# Side-chain replacements in a nanobody against a Pseudomonas TerD family protein

Target, a TerD family protein from Pseudomonas (possibly a single domain): MNNVVATSITLAKREKLSLKKARPSLTEVSVAITWHVSDKKGPSVDVDLSALMLDENNRILTEQDFIYYGQHASPEGSVLYLGDNQTGSKEGDEGVSEAIKVTLNNVPERVKRILFVVTIDEAVKRRQTFEKAKNAVAQLFDKSNDQEIARWPLKDDYKEDSAMLMCDLHRNGNGWDYEPIGQGYQGDLEGICKDHGLVFG

Starting nanobody, numbered sequentially along the chain: QVQLQESGGGLVQSGGSLRLSCAASRNILNFRFSGWYRQAPGNQRELVASIMRLGLRLYVDSVKGRFTISRDIAENTVYLQMNSLNPEDTAVYYCKGYEKRNGERYDYWGKGTQVTVSS

The predicted pose of the binder on its target:
Amino acid sequence: MNNVVATSITLAKREKLSLKKARPSLTEVSVAITWHVSDKKGPSVDVDLSALMLDENNRILTEQDFIYYGQHASPEGSVLYLGDNQTGSKEGDEGVSEAIKVTLNNVPERVKRILFVVTIDEAVKRRQTFEKAKNAVAQLFDKSNDQEIARWPLKDDYKEDSAMLMCDLHRNGNGWDYEPIGQGYQGDLEGICKDHGLVFG
Amino acid sequence: QVQLQESGGGLVQSGGSLRLSCAASRNILNFRFSGWYRQAPGNQRELVASIMRLGLRLYVDSVKGRFTISRDIAENTVYLQMNSLNPEDTAVYYCKGYEKRNGERYDYWGKGTQVTVSS
């Protein structure tokens, strides 16, 4: 007898999802952004995903708590940059994704929030914004079986933005909530880092 | 195609200093970041310090305050100044440059330079 497996839910902007309630046995998640590669002429948009592990004041305490293309793992290994994939859609459509894995119970207690940001490198020079990534979707996966837990399609108009606070994981009691954010910026990754306590050298 | 060449490693006593250099065969501003990594025997290669294209510098806790990453854009060279060295800094040090264009990742690594810190 075949049972229907739990299906992914579509979240609204700022709609919290309690991971403890939705999936009580969840240990590892993958936070991803997926978009479709255009076959148009000209350069394709290159989206990077990064994670900032933040304290109760929304600041990075140690520079090792910043996970990006240059630092793939937090010191204890609980947040791990996975890079990109050829496919990020469960429907089997060709897409590109960037993903970061989080082992929830191993995240240090000092970390109250993990902020996931997406950025376009050299956006001004290349005249690129998230307008060129109109089919982008933020996704959350159970990493133990690669099943999608939740998704949030980026439907808002980000035509002026080159950076975005995409979503976060934040502590709620003895569990974690996932929350889409969707706050756009005209900026870059280094600017977002500075806003959260990293200082240019 | 892109080449990175480290130099400046060697044997030094605890408390000493070394300066590592990484000469790149192309403009280092094409990299989204440049970085120094190290690998001690039996360990995984770990990030030590990085400098992003616009100048943000990042360090792991074990070297912060002792190591300084810098660059000379005109000479296409990235540096690691290592002060107050201790035996735990003994490792092969690798230079990395990173690009991503049209969805493709390009990791460029040097061959490494040995740093040995005697007690």

All structures and outcomes here are computed, and none comes from an experiment.

## R32N, R53Y and Y98F

Problem: Are R32N, R53Y and Y98F together harmful or helpful to the complex?

Solution: Harmful, by prediction, so the starting design remains the baseline. The binder's Arg32 (CDR1) forms salt bridges with target Asp46, Asp48 and Asp121, and its Arg53 (CDR2) with target Asp121 and Glu122. Binder Tyr98 (CDR3) rests against target Tyr69. The variant cannot be placed reliably, perhaps because neutral side chains leave that acidic surface without partners.

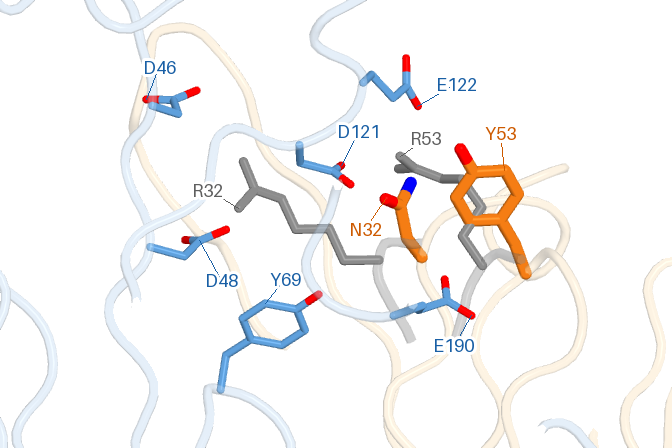
R32N and R53Y overlaid on the baseline pose near target Asp46, Asp121 and Glu122, with old side chains gray, new ones orange and target residues blue. Throughout, dashed lines are the polar contacts of just the one model drawn; a bond that most other predictions lack is treated as absent in the text.

## F33D and R105P

Problem: Are F33D and R105P likely to make the binder stickier?

Solution: Yes, likely stickier, and this variant becomes the baseline. In CDR1, Phe33 lies against target Tyr69 and Gly70, whereas Asp33 hydrogen-bonds to target Tyr68. In CDR3, Pro105 gives up Arg105's contacts with target Tyr81, Gly83, Asp84 and Glu98. Binder Tyr37, Lys100 and Asn102 also lose hydrogen bonds. The contacts do not readily explain the gain, and neither replacement can be credited alone.

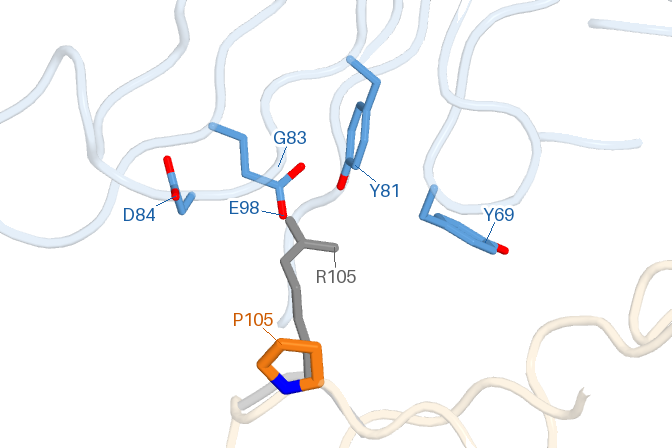
R105P near target Tyr81, Asp84 and Glu98.

## D33E, L54V and L56I

Problem: Should D33E, L54V and L56I go into the affinity-maturation round?

Solution: No; they are predicted to undermine binding severely. In the baseline, binder Asp33 bonds to target Tyr68, and the CDR2 backbone at Leu54 and Leu56 bonds to target Glu190. Leu56 also nestles against target Cys193, Leu198 and Phe200. No dependable pose emerges, possibly because valine and isoleucine branch close to the backbone and disturb this loop.

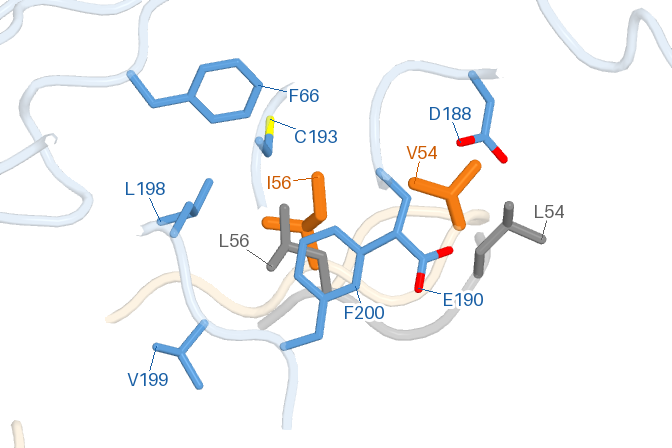
L56I and L54V near target Glu190, Leu198 and Phe200.

## R32Y and K100N

Problem: Is this binder improved by R32Y and K100N?

Solution: It appears not; predicted binding worsens greatly. Binder Lys100 (CDR3) pairs with target Asp46, Asp48 and Glu98, sharing those aspartates with binder Arg32. The variant's position is uncertain, but removing both positive charges plausibly costs it this whole network.

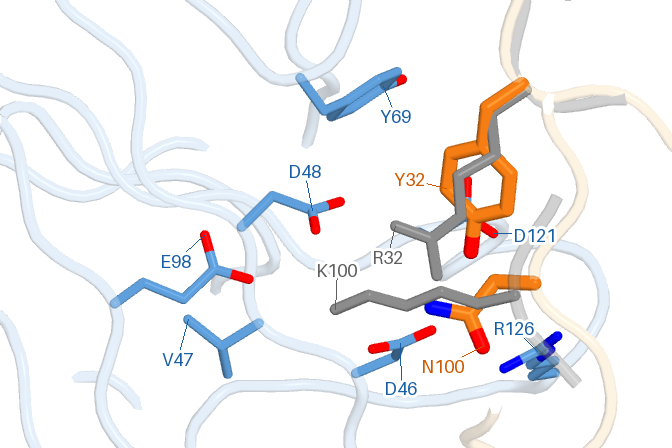
R32Y and K100N overlaid on the baseline pose near target Asp46, Asp48 and Glu98.

## R53Y and L54Q

Problem: Do R53Y and L54Q improve binding, or are they a liability?

Solution: They are a major predicted liability, and no trustworthy complex results. Tyrosine cannot reproduce binder Arg53's salt bridges to target Asp121 and Glu122, a likely cost. Glutamine also changes the side chain that meets target Glu190, so the blame cannot be divided.

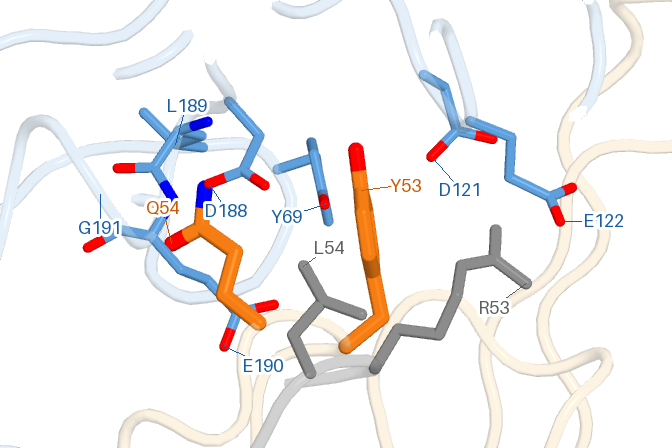
R53Y and L54Q overlaid on the baseline pose near target Asp121, Glu122 and Glu190.

## D33N, M52R and Y98L

Problem: Are D33N, M52R and Y98L harmful or helpful to the complex?

Solution: Very harmful, by prediction. Binder Met52 (CDR2) sits against target Tyr68, Leu189 and Glu190, a partly greasy site that may resist a charged arginine. Asn33 alters the partner of target Tyr68, and Leu98 removes the ring beside target Tyr69. Without a reliable pose, the cause stays open.

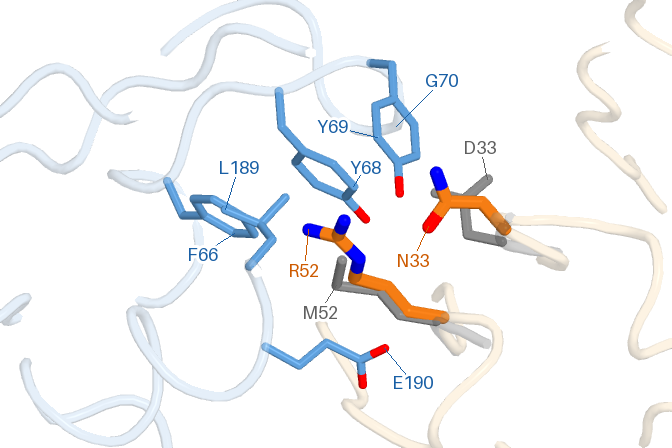
M52R and D33N overlaid on the baseline pose near target Tyr68, Leu189 and Glu190.

## R32Q

Problem: Is R32Q likely to make the binder stickier?

Solution: No, it is predicted to be far less sticky, with no settled pose. This variant isolates binder Arg32, which bridges to target Asp46, Asp48 and Asp121 and leans on target Tyr69. Glutamine can donate hydrogen bonds but is shorter and uncharged, suggesting that this acidic cluster needs a long, positive side chain.

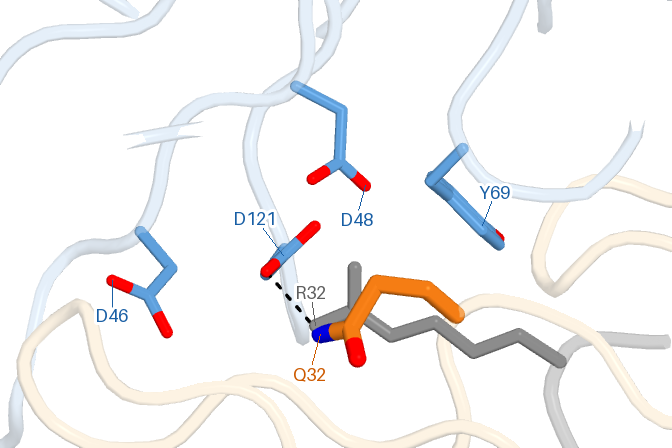
R32Q near target Asp46, Asp48 and Asp121.

## M52H

Problem: Should M52H go into the affinity-maturation round?

Solution: No; even alone, it is predicted to undermine binding badly. Binder Met52 offers a nonpolar surface to target Tyr68 and Leu189, whereas the histidine variant finds no convincing fit. Its polar ring may be costly to bury there.

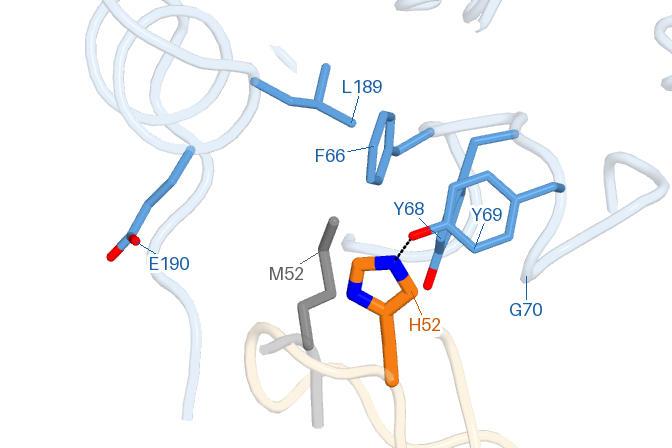
M52H near target Tyr68, Leu189 and Glu190.

## S50K and L56F

Problem: Is this binder improved by S50K and L56F?

Solution: It appears not; predicted binding worsens sharply. In CDR2, Ser50 only grazes target Tyr68, while Leu56 fits against target Cys193, Leu198 and Phe200. Both replacements add bulk, so crowding is possible, though the modelled complex is too uncertain to show it.

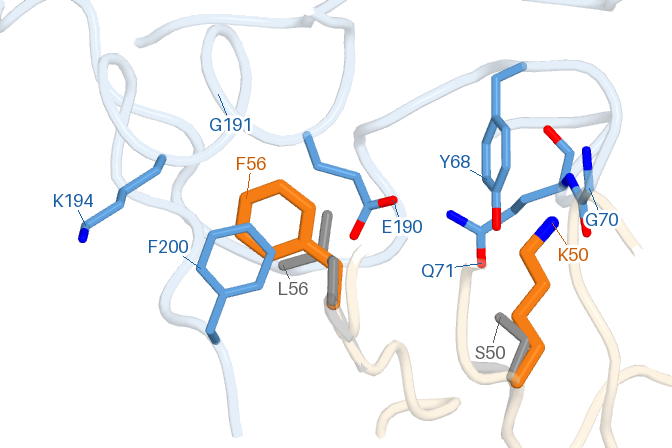
L56F and S50K overlaid on the baseline pose near target Tyr68, Glu190 and Phe200.

## S50G, M52I and Y59R

Problem: Do S50G, M52I and Y59R improve binding, or are they a liability?

Solution: They are a large predicted liability, leaving the pose unresolved. Glycine may loosen CDR2, and branched isoleucine may fit against target Tyr68 and Leu189 less well than methionine. Binder Tyr59 bonds to target Glu63 through its backbone, so that contact says little about the arginine's effect.

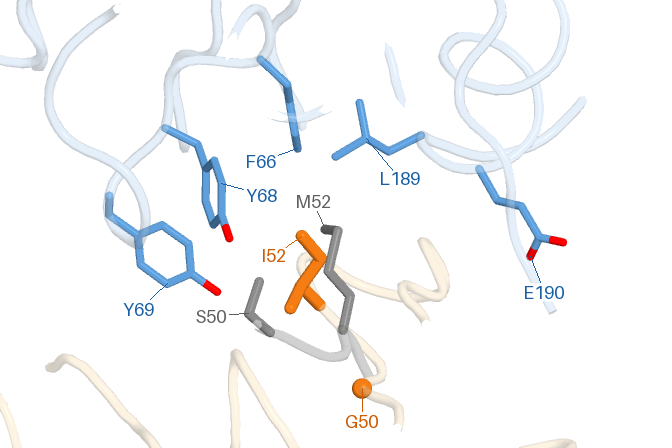
M52I and S50G near target Tyr68 and Leu189.

## S50T, L58T and K100E

Problem: Are S50T, L58T and K100E harmful or helpful to the complex?

Solution: Strongly harmful, by prediction, with no credible pose. K100E reverses a binder charge facing target Asp46, Asp48 and Glu98, which should cause repulsion. L58T shrinks a CDR2 side chain lying on target Phe66, Tyr68 and Leu198, and S50T adds a methyl group near that tyrosine. Any of them could contribute.

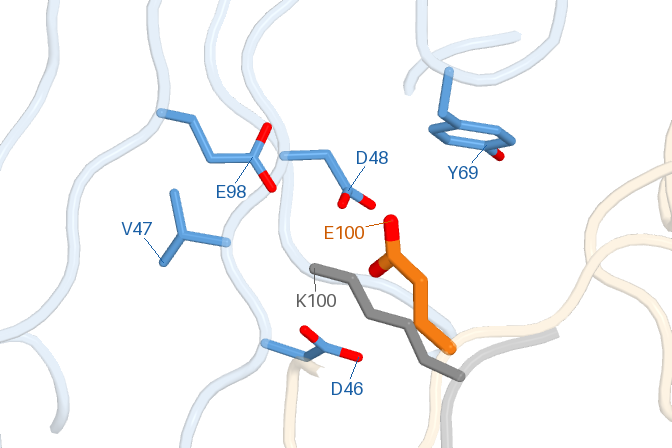
K100E overlaid on the baseline pose near target Asp46, Asp48 and Glu98.

## R32Y, D33M and M52K

Problem: Are R32Y, D33M and M52K likely to make the binder stickier?

Solution: No, likely much less sticky, and the model cannot place it with confidence. The binder loses Arg32's charge and Asp33's hydrogen-bonding group, while Lys52 brings a charge toward target Tyr68 and Leu189. Judging from R32Q, losing the arginine could be enough.

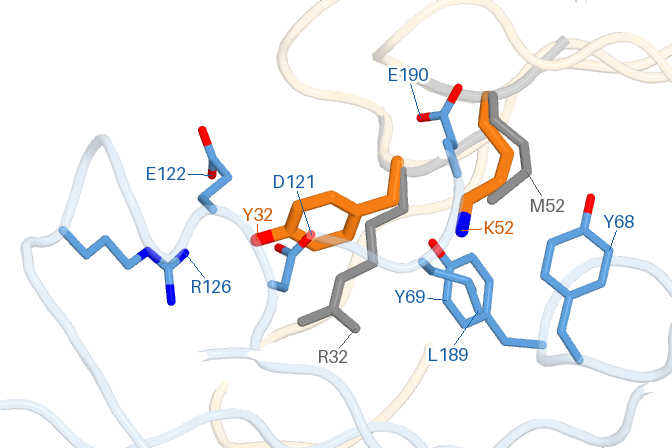
M52K and R32Y overlaid on the baseline pose near target Tyr68, Asp121 and Leu189.

## R32V and Y98W

Problem: Should R32V and Y98W go into the affinity-maturation round?

Solution: No; they are expected to undermine binding heavily. Short, nonpolar Val32 cannot pair with the target's aspartates, and Trp98 enlarges the ring beside target Tyr69. The pose is unreliable, and the probable cost of losing binder Arg32 hides whether tryptophan is tolerated.

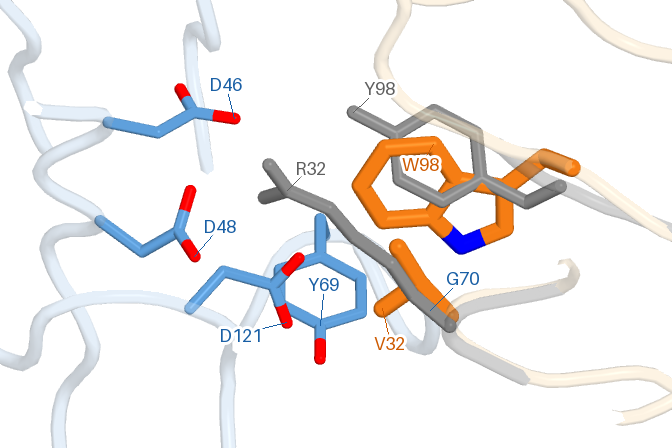
R32V and Y98W overlaid on the baseline pose near target Asp46, Asp48 and Tyr69.

## L54F, R57L and L58N

Problem: Is this binder improved by L54F, R57L and L58N?

Solution: It appears not; predicted binding falls steeply and no clear pose remains. These CDR2 positions meet target Glu190 (Leu54), Gly201 (Arg57) and a hydrophobic patch of Phe66, Tyr68 and Leu198 (Leu58). Polar asparagine seems ill suited to that patch, though it is not tested alone.

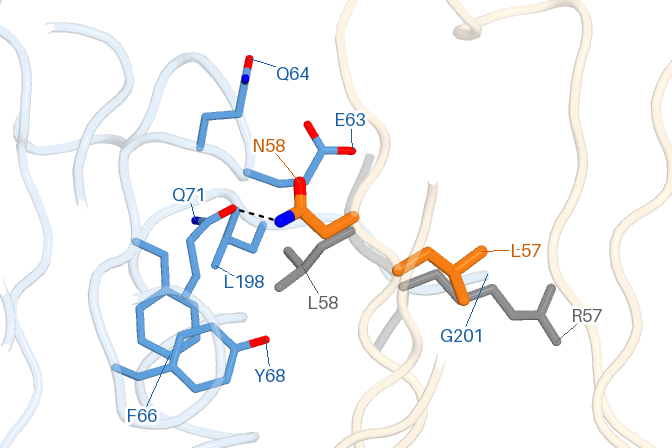
L58N and R57L near target Phe66, Tyr68 and Gly201.

## D33E and M52L

Problem: Do D33E and M52L improve binding, or are they a liability?

Solution: They are a predicted liability. Binder Glu33 keeps the hydrogen bond to target Tyr68 and adds side-chain contact with it. Leu52 still meets target Tyr68 and Glu190, but not Leu189. Elsewhere, binder Arg32 loses its salt bridge to target Asp46, Lys100 its bridge to target Asp48, and Leu47 its contact with target Gln71. These conservative changes may shift the binder enough to weaken its charge pairing.

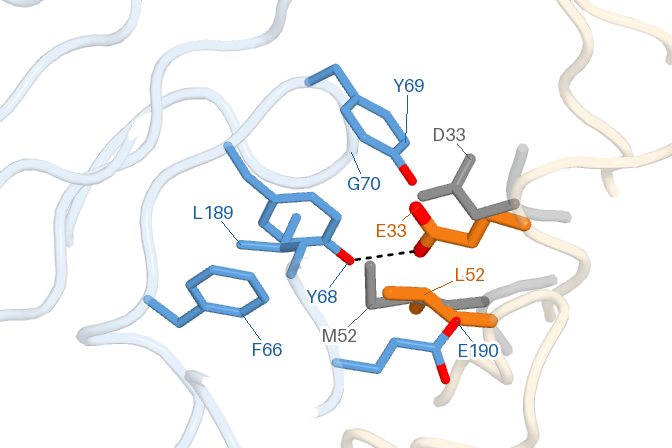
M52L and D33E near target Tyr68, Leu189 and Glu190.

## L54R

Problem: Is L54R harmful or helpful to the complex?

Solution: Very helpful, by prediction, and it joins F33D and R105P in the baseline. Binder Arg54 keeps leucine's backbone hydrogen bond and side-chain contact with target Glu190, and adds a salt bridge to target Asp188. Reaching this acid while preserving the old contacts probably explains the gain.

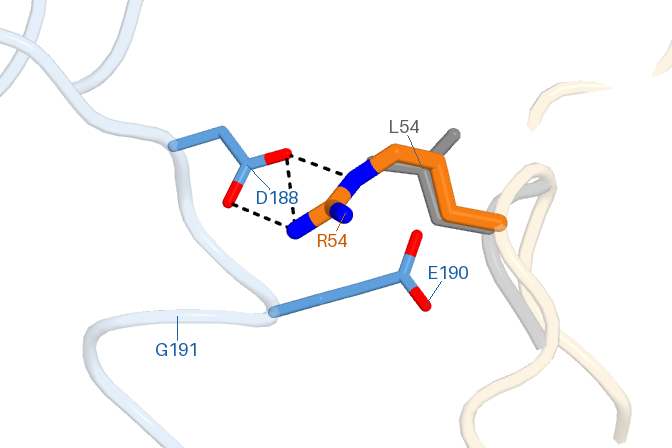
L54R near target Asp188 and Glu190.

## M52F, R57T and G103N

Problem: Are M52F, R57T and G103N likely to make the binder stickier?

Solution: Yes, likely stickier, and all are carried into the baseline. Binder Phe52 keeps target Tyr68 and Glu190 and trades Leu189 for Phe66, plausibly a good match of aromatic rings. Where Arg57 only brushes the target, Thr57 forms a backbone-to-backbone hydrogen bond with target Val199. In CDR3, Gly103 has no lasting contact, whereas Asn103 hydrogen-bonds to target Ser44, Val45 and Asp46 and touches Val96.

Binder Arg54 also gains contact with target Phe200, while binder Ser50 loses a hydrogen bond to target Tyr68, and Leu58 its contacts with target Glu63 and Leu198. The credit belongs to the set as a whole.

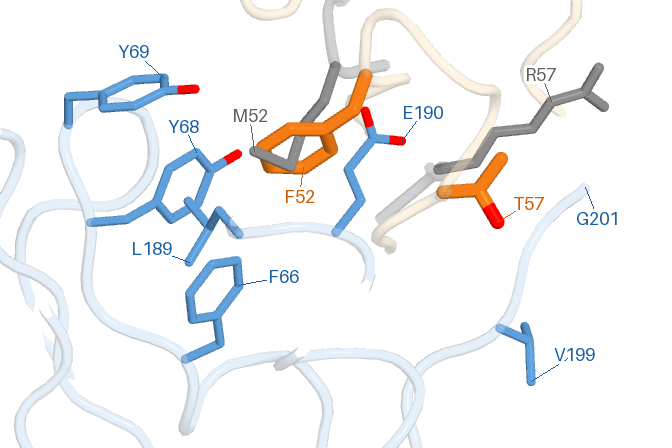
M52F and R57T near target Phe66, Tyr68 and Val199.

## L58I, Y98V and N102M

Problem: Should L58I, Y98V and N102M go into the affinity-maturation round?

Solution: No; they are predicted to undermine binding greatly. Binder Asn102 (CDR3) touches target Pro43 and hydrogen-bonds to target Ser44 and Asp46, and methionine lacks its side-chain amide. Val98 removes the ring against target Tyr69, and Ile58 reshapes the contact with target Phe66 and Tyr68. With the pose in doubt, none can be singled out.

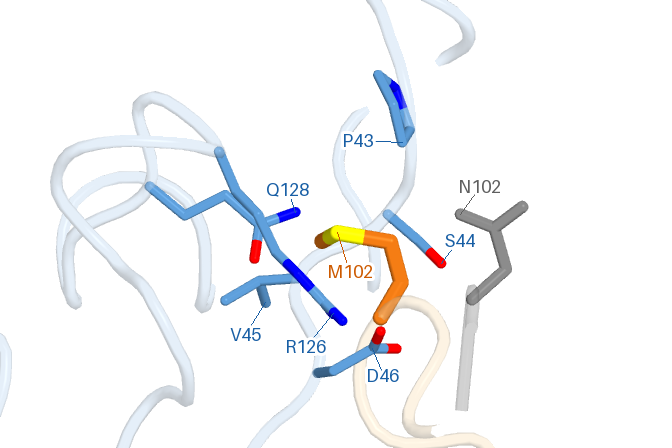
N102M overlaid on the baseline pose near target Pro43, Ser44 and Asp46.

## The final design

The best design carries F33D, M52F, L54R, R57T, G103N and R105P. It is predicted to bind far better than the starting nanobody, with a confidently modelled interface.

Final sequence: QVQLQESGGGLVQSGGSLRLSCAASRNILNFRDSGWYRQAPGNQRELVASIFRRGLTLYVDSVKGRFTISRDIAENTVYLQMNSLNPEDTAVYYCKGYEKRNNEPYDYWGKGTQVTVSS

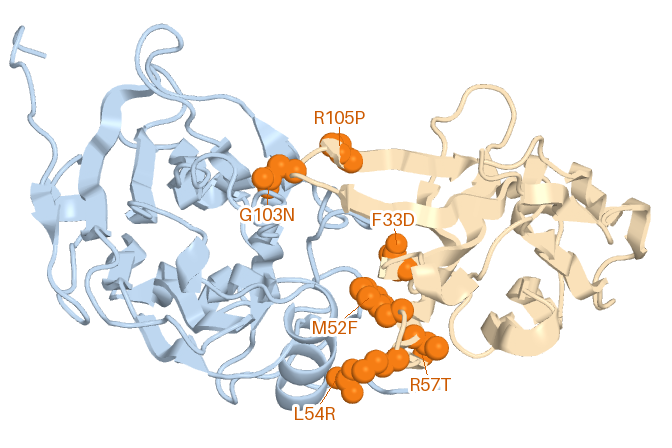
The final complex, with the target pale blue, the binder pale orange and side chains that differ from the start as orange spheres.

## What this target wants from a binder

The predictions favor long, positive side chains facing the target's acids: Arg32 at Asp46, Asp48 and Asp121; Arg53 at Asp121 and Glu122; Arg54 at Asp188; and Lys100 at Asp48, Asp84 and Glu98. The evidence is cleanest for Arg32 and Arg54, whose positions are each tested alone.

They also favor nonpolar binder residues on the target's hydrophobic surfaces: Phe52 and Leu58 against Phe66 and Tyr68, Leu56 against Cys193, Leu198 and Phe200, and Tyr98 against Tyr69. Small polar side chains complete the modelled interface, with binder Asp33 bonding to target Tyr68, and Asn102 and Asn103 to the target loop around Ser44. The CDR2 backbone bonds to target Glu190 and Val199, so its shape is probably worth preserving.

The predictions argue against losing the charge at binder position 32 or placing histidine at 52. More tentatively, since these come only in combinations, they disfavor removing the positive charge at 53 or 100, adding a charge at 52, and reshaping Leu56 or Leu58.